Interviewer: The target is a calcium-binding protein from Aphanizomenonaceae.

Target sequence: MADSQGLGTITNDDTTTNAPLTLTGDANNNILVGGSANDTLIGLGGKDTLTGGLGADKFRFNSSFDGMDTITDFSRTQGDKIELFGTGFNSLVWTDGVSNTLASTVFSMGASANSWTNSIIYNNSSGIVYFDPDALGSGSQIALAQLSPGLNLTNQDFIVSW

Starting minibinder: DKLDRVKRLIKEVGEKYNAPKLVNGLRFSWNVAYRLVKYGEAPDIPKEILDYLEKVARELLEGKLPPNPEASREFHEKMMEIFDRLKAQQ

Predicted starting complex, target first:
């Protein structure tokens, strides 16, 4: 099923059941292609190409070093989410303590952070999602994922796990 | 100093308990306070954050506060109030 060598392609191809699957890459550049189910795609290291397909898919980043990946078909209307594993982001992402939704205080849409609580930035013009370890500080943002420009993402398009 | 003391208390909480939402919230809030102290903005807010974090961490370590979902919810509600005031000042 999974190909752990070189540039591998991992596809959810179970056409008879449409069951959700977790597709996990490796440290190399991987191509992960979901199906019509609600899939979870975990590129891990390397520059990966992630295609969720139909369904409400999760694109999981275990660390700020897992990028930059390309997510070819992120769809807010299908309920796709970017999932952030909190321990891999220096504990600079959080939720409201009840849900798993990224707290609105952590997110900003724009070129850079707009508040000292912002750690996740979506540049609507470029389509790039960034992790910003120092918020309004002068340090560089870290590119996590290339999405389509113009998606108008909000904190609700992100979830945090542990 | 106070930043270092509170960081050590939060580390001890994380070593003692498997409560990732609460521990992550303590760490996140400490990092916001650190950024504010480092860059000198709104000096009363980082003190308020650190005082509250120390209180919560000590209560957890002393067994006076169970690390359950209600404690996490109450912590996050308090911190959201503080962060809302911070955003309004920026």
């Amino acid at each position: 099923m999974a190909d752990s060598q070189g540039l591998g392609t991992i596809t959810n191809d179970d056409t008879t059941t449409n069951a959700p699957l977790t597709l996990t890459g490796d440290a190399n550049n991987n191509i992960l292609v979901g199906g019509s189910a609600n899939d979870t795609l975990i590129g891990l290291g390397g520059k990966d190409t992630l295609t969720g397909g139909l369904g409400a898919d999760k694109f999981r980043f275990n660390s700020s070093f897992d990028g930059m990946d390309t997510i070819t078909d992120f769809s807010r209307t299908q309920g796709d989410k970017i999932e952030l594993f909190g321990t891999g982001f220096n504990s600079l992402v959080w939720t409201d303590g009840v849900s798993n939704t990224l707290a609105s205080t952590v997110f900003s849409m724009g070129a850079s952070a707009n508040s000292w609580t912002n750690s996740i930035i979506y540049n609507n013009s470029s389509g790039i999602v960034y992790f910003d370890p120092d918020a309004l500080g002068s340090g560089s943002q870290i590119a996590l994922a290339q999405l389509s420009p113009g998606l108008n993402l909000t904190n609700q398009d992100f979830i945090v796990s542990w | 100093d106070k930043l270092d003391r509170v960081k050590r208390l939060i580390k001890e909480v994380g070593e003692k308990y498997n409560a990732p939402k609460l521990v992550n919230g303590l760490r996140f809030s400490w990092n916001v306070a650190y950024r504010l102290v480092k860059y000198g903005e709104a000096p009363d807010i980082p003190k308020e954050i650190l005082d509250y974090l120390e209180k919560v961490a000590r209560e957890l370590l002393e067994g006076k506060l169970p690390p359950n979902p209600e404690a996490s919810r109450e912590f996050h509600e308090k911190m959201m109030e503080i962060f809302d005031r911070l955003k309004a000042q920026q």

Designer: Every structure and binding outcome discussed here is a computational prediction, not a measurement.

Interviewer: What do N24W and L36W do in the binder's second helix?

Designer: Predicted affinity falls sharply, and no reliable complex emerges. N24 originally hydrogen-bonds to target S91 and the V93 backbone, while L36 rests against target W116. Tryptophan may be too bulky at either site.

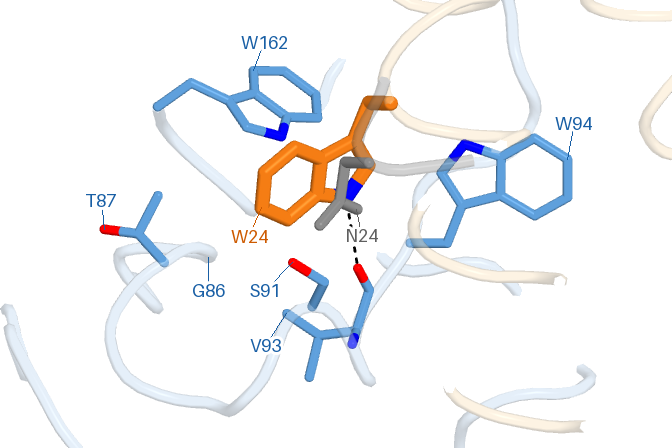
N24W near target S91, V93 and W162, with the old side chain gray, the new orange and target residues blue. The close-ups each come from a single predicted structure, whose polar contacts are dashed; the text follows the consensus of the predictions, so the two can differ.

Interviewer: And F83W with L86K, in the fourth helix?

Designer: They are predicted to be very damaging, leaving the pose uncertain. F83 lies against target W94 and T117, and L86 against target W116. Extra bulk or a charge could disturb these largely nonpolar contacts.

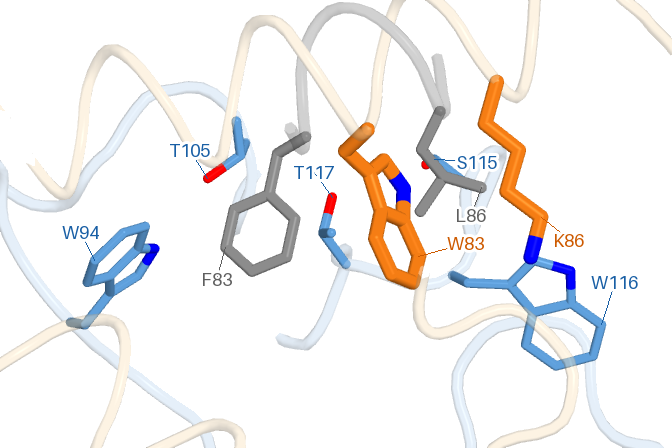
F83W and L86K, overlaid on the earlier pose, near target W94, W116 and T117.

Interviewer: How about K21H and H76L?

Designer: This candidate is predicted to impair binding severely, with no dependable placement. K21 hydrogen-bonds to target N100 and the V98 and S99 backbone, which a shorter histidine may not reach. Leucine also removes the H76 ring that meets target W94, D96 and G97.

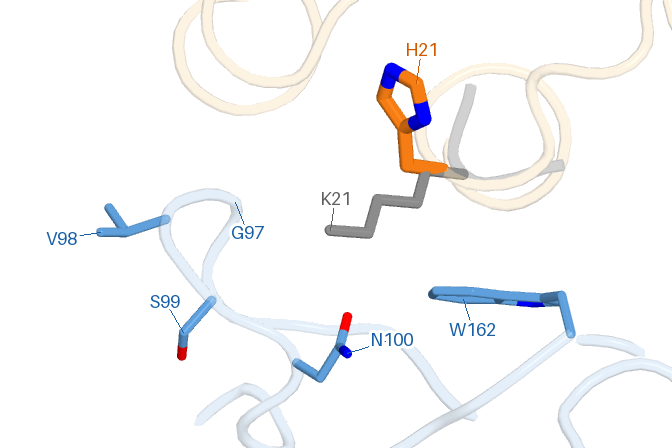
K21H beside target V98, S99 and N100.

Interviewer: What happens with N31L and N68S?

Designer: Predicted affinity drops steeply. N31 touches target L92, so leucine looks plausible, and N68, in a binder loop, has no steady partner. The contacts don't explain why the pose becomes unreliable.

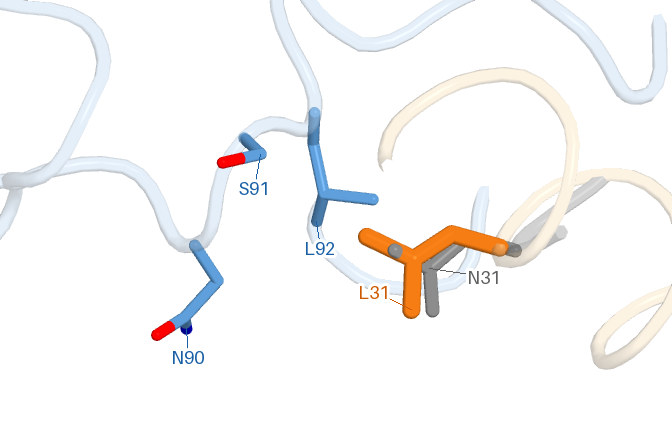
N31L beside target N90, S91 and L92.

Interviewer: And K21L with R35F?

Designer: These are predicted to be very harmful, and the docking is unresolved. Neither new side chain can hydrogen-bond, whereas K21 bonds to the target's V98 to N100 loop and R35 to the backbone of target W116 and P133.

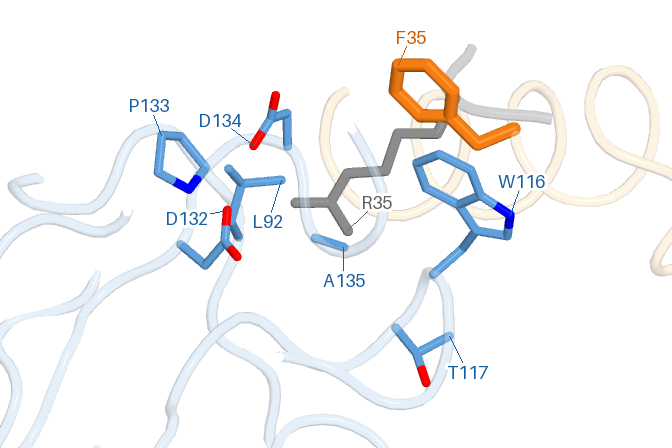
R35F near target W116, P133, D134 and A135.

Interviewer: What about N31H with R35K?

Designer: The pair is predicted to improve binding and becomes the parent sequence. H31 keeps the contact with target L92 and adds a hydrogen bond to the target's N90 backbone. K35 gives up target P133 and A135 but retains the W116 backbone bond and stays beside acidic D134. The added bond may help, though neither edit is isolated.

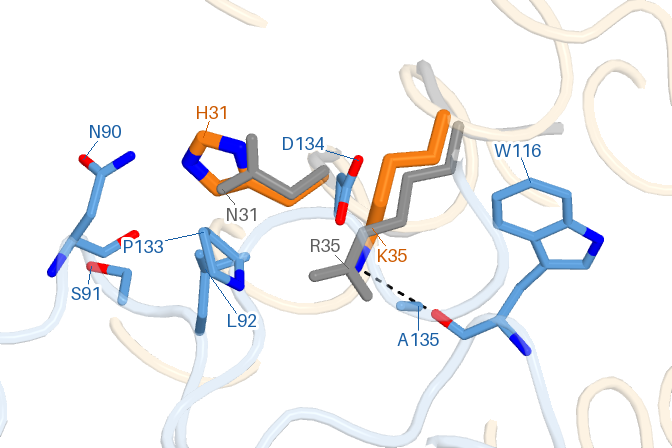
N31H and R35K near target N90, L92, W116 and D134.

Interviewer: How do F28R and F83Y fare?

Designer: They are predicted to impair binding greatly, with no trustworthy pose. Both phenylalanines contact target W94 and T117, and F28 also reaches target L92 and V106. Burying a charge or hydroxyl in this greasy patch is probably costly.

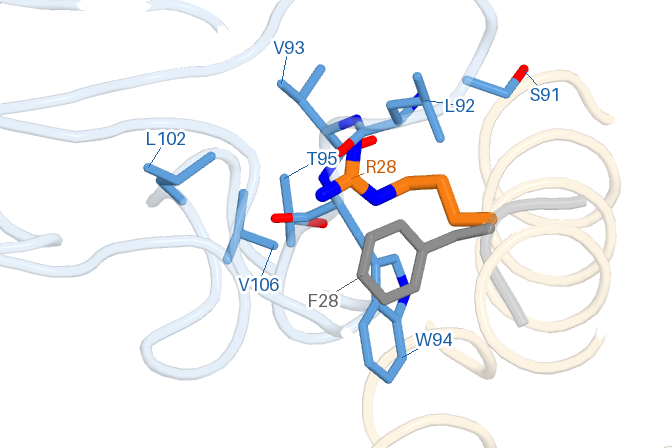
F28R, overlaid on the earlier pose, near target L92, W94 and V106.

Interviewer: And Y39M with Q90R, at the binder's tip?

Designer: Predicted affinity falls far below the parent's, and the arrangement is uncertain. Y39 sits against target W116 and G137, while Q90 hydrogen-bonds to target S115 and also touches W116. Losing the ring or the neutral amide may loosen this edge.

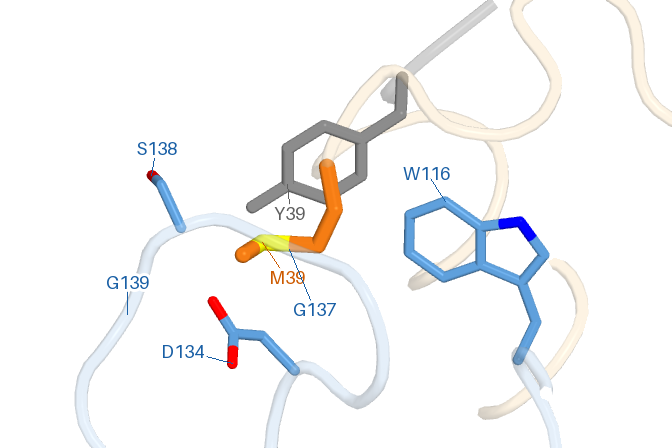
Y39M, overlaid on the earlier pose, near target W116, D134 and G137.

Interviewer: Suppose F28L accompanies K35R?

Designer: That is predicted to be highly damaging, without a credible complex. Arginine already serves at position 35 in the starting design, so suspicion leans toward F28L. Leucine may not fill the space among target L92, W94, V106 and T117.

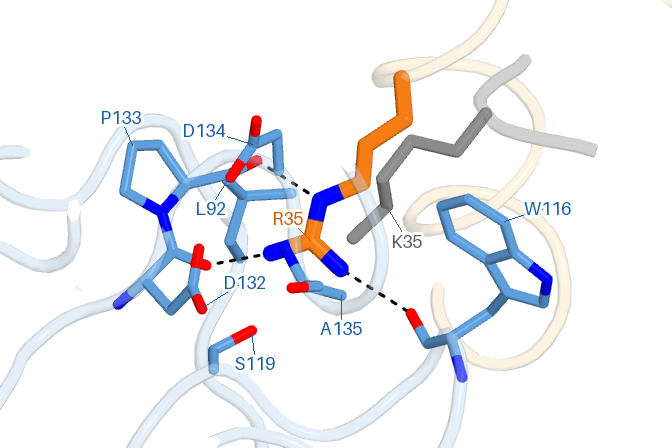
K35R near target W116, P133 and D134.

Interviewer: What comes of N24I and Q90T?

Designer: They are predicted to be strongly harmful, and the binder finds no clear position. Isoleucine cannot reproduce N24's hydrogen bond to the target's V93 backbone, and threonine may be too short to replace Q90 against target S115 and W116.

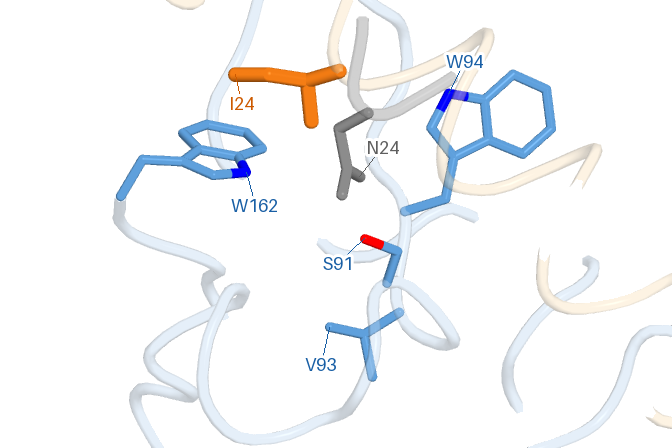
N24I, overlaid on the earlier pose, near target S91, V93 and W162.

Interviewer: And N24L with P69F, in the fourth helix?

Designer: Again predicted affinity plunges and the pose is doubtful. P69 only grazes target V98, and leucine removes the amide that bonds to target V93. Every nonpolar replacement of N24 so far fits a need for that amide, though each comes with another edit.

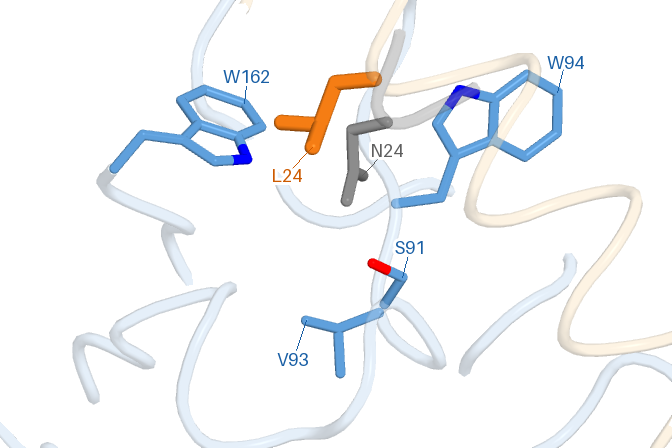
N24L, overlaid on the earlier pose, near target S91, V93 and W162.

Interviewer: How about H31T and S72L?

Designer: This candidate is predicted to impair binding badly, with no settled geometry. Threonine probably cannot reach the target's N90 backbone as H31 does. S72 lies against target G97, where leucine may lack room.

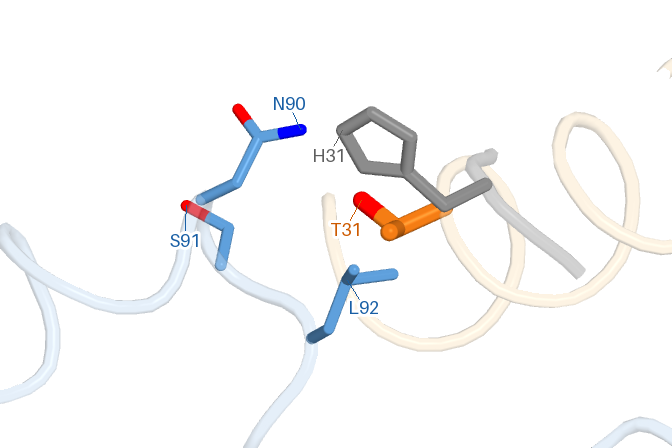
H31T, overlaid on the earlier pose, near target N90, S91 and L92.

Interviewer: What do G25F and H31W do?

Designer: They are predicted to be very damaging. F25 meets target W94, which glycine hardly reaches, and W31 keeps target L92 but loses the N90 bond. Binder P20 also leaves target W162, and K21 loses its bonds to target V98 and N100. The added bulk may shift the helix.

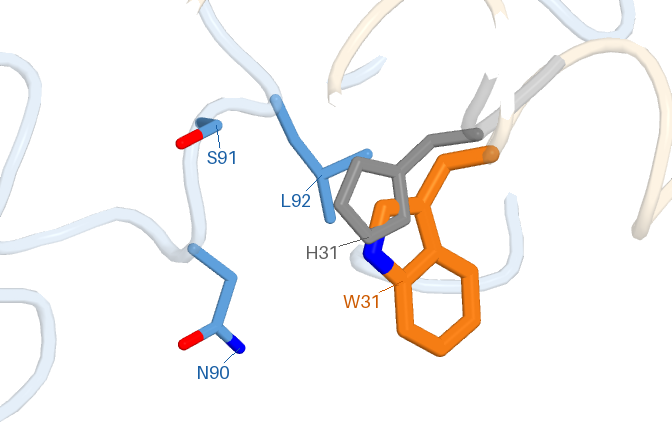
H31W beside target N90, S91 and L92.

Interviewer: And H31L with H76Y?

Designer: Predicted affinity falls a long way. L31 touches target S91 and L92, and Y76 extends from target W94 and D96 to T95 and G97. However, the bond to target N90 disappears, as do binder P20's contact with target W162 and K21's bond to target V98. Broader packing apparently doesn't compensate.

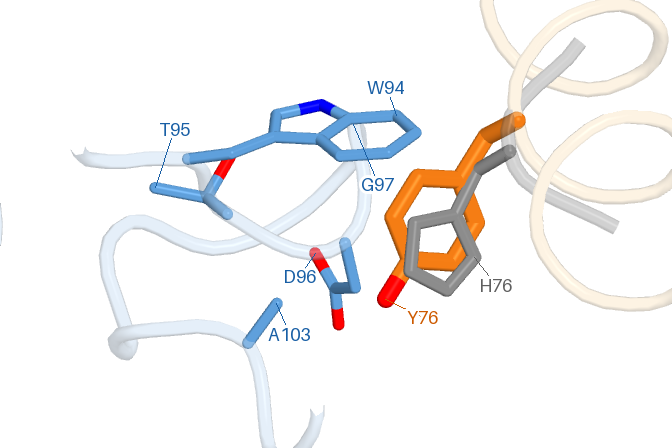
H76Y near target W94, T95, D96 and G97.

Interviewer: What about P69T with E74K, both in the fourth helix?

Designer: They are predicted to be advantageous, so this becomes the parent sequence. T69 settles against target V98, which proline merely brushes, although binder Q90 loses its bond to target S115. Position 74 has no steady target contact before or after. Closer packing or the charge reversal could contribute, and I can't separate them.

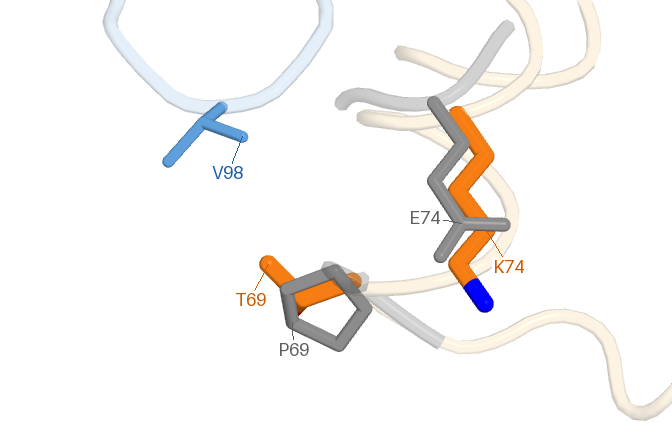
P69T and E74K, with target V98.

Interviewer: And D4E, in the first helix, with R27E?

Designer: The pair is predicted to be very harmful. Position 4 stays off the interface. E27 adds a hydrogen bond to target S91, which R27 only touches, but binder N24 loses its own bond there. Binder Y39 also loses its bond to the target's S138 backbone, and F75 replaces M80 against target W94. The new bond seems to come at the cost of the wider fit.

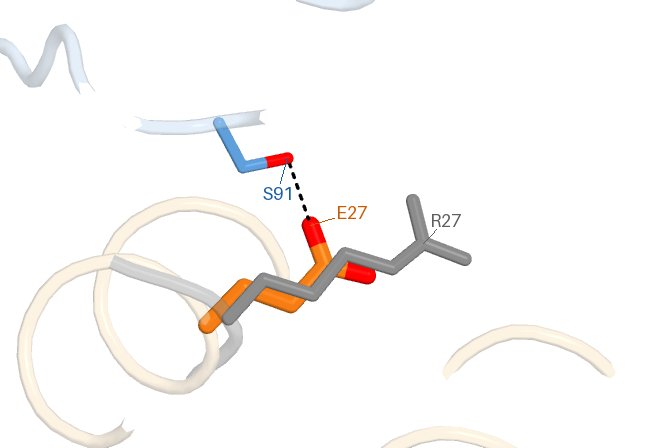
R27E beside target S91.

Interviewer: How do F28I and Q90V turn out?

Designer: Predicted affinity falls heavily, with no convincing pose. Isoleucine lacks the broad ring that F28 presents to target L92, V93, W94, V106 and T117. Valine cannot make the hydrogen bonds Q90 now forms with the backbone of target N114 and W116.

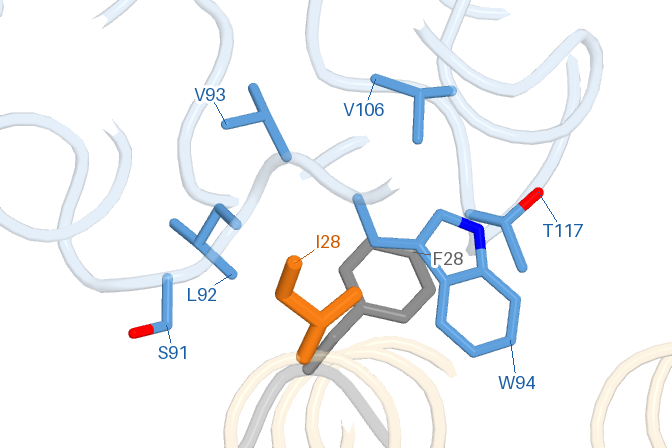
F28I, overlaid on the earlier pose, near target L92, W94, V106 and T117.

Interviewer: Which design is best overall?

Designer: The one carrying N31H, R35K, P69T and E74K. It has a confidently modelled interface and is predicted to bind far better than the start.

Final sequence: DKLDRVKRLIKEVGEKYNAPKLVNGLRFSWHVAYKLVKYGEAPDIPKEILDYLEKVARELLEGKLPPNTEASRKFHEKMMEIFDRLKAQQ

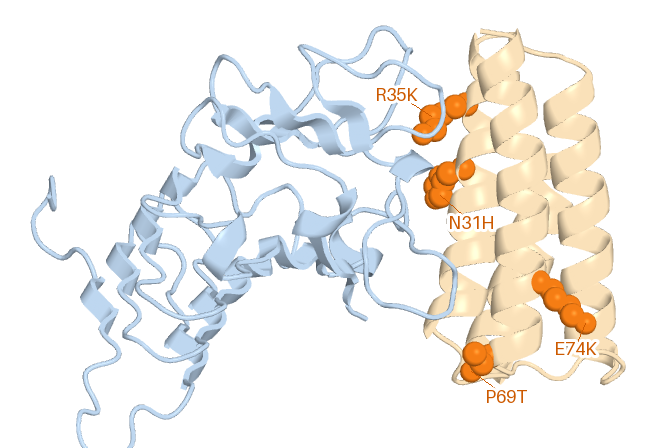
The final complex, with the target pale blue, the binder pale orange and the changed side chains as orange spheres.

Interviewer: What does this target want from a binder?

Designer: The predictions favor nonpolar cover for two target tryptophans, surrounded by polar contacts to the target's loops. Binder F28, H76, M79, M80 and F83 gather around target W94, with phenylalanine favored at 28 and 83. Binder K35, L36, Y39, L86 and Q90 surround target W116.

For hydrogen bonds, the predictions favor binder K21 at the target's V98 to N100 loop, N24 at target S91 and V93, H31 at target N90, and Q90 at the target's N114 and W116 backbone. A long basic side chain suits position 35, beside target D134, and small side chains suit 69 and 72, beside target V98 and G97.

Because the edits come in pairs, these individual preferences remain inferences. Still, the predictions argue against swapping hydrogen-bonding residues for greasy ones, putting charge or extra bulk into the aromatic patch, and gaining a local contact at the expense of established ones.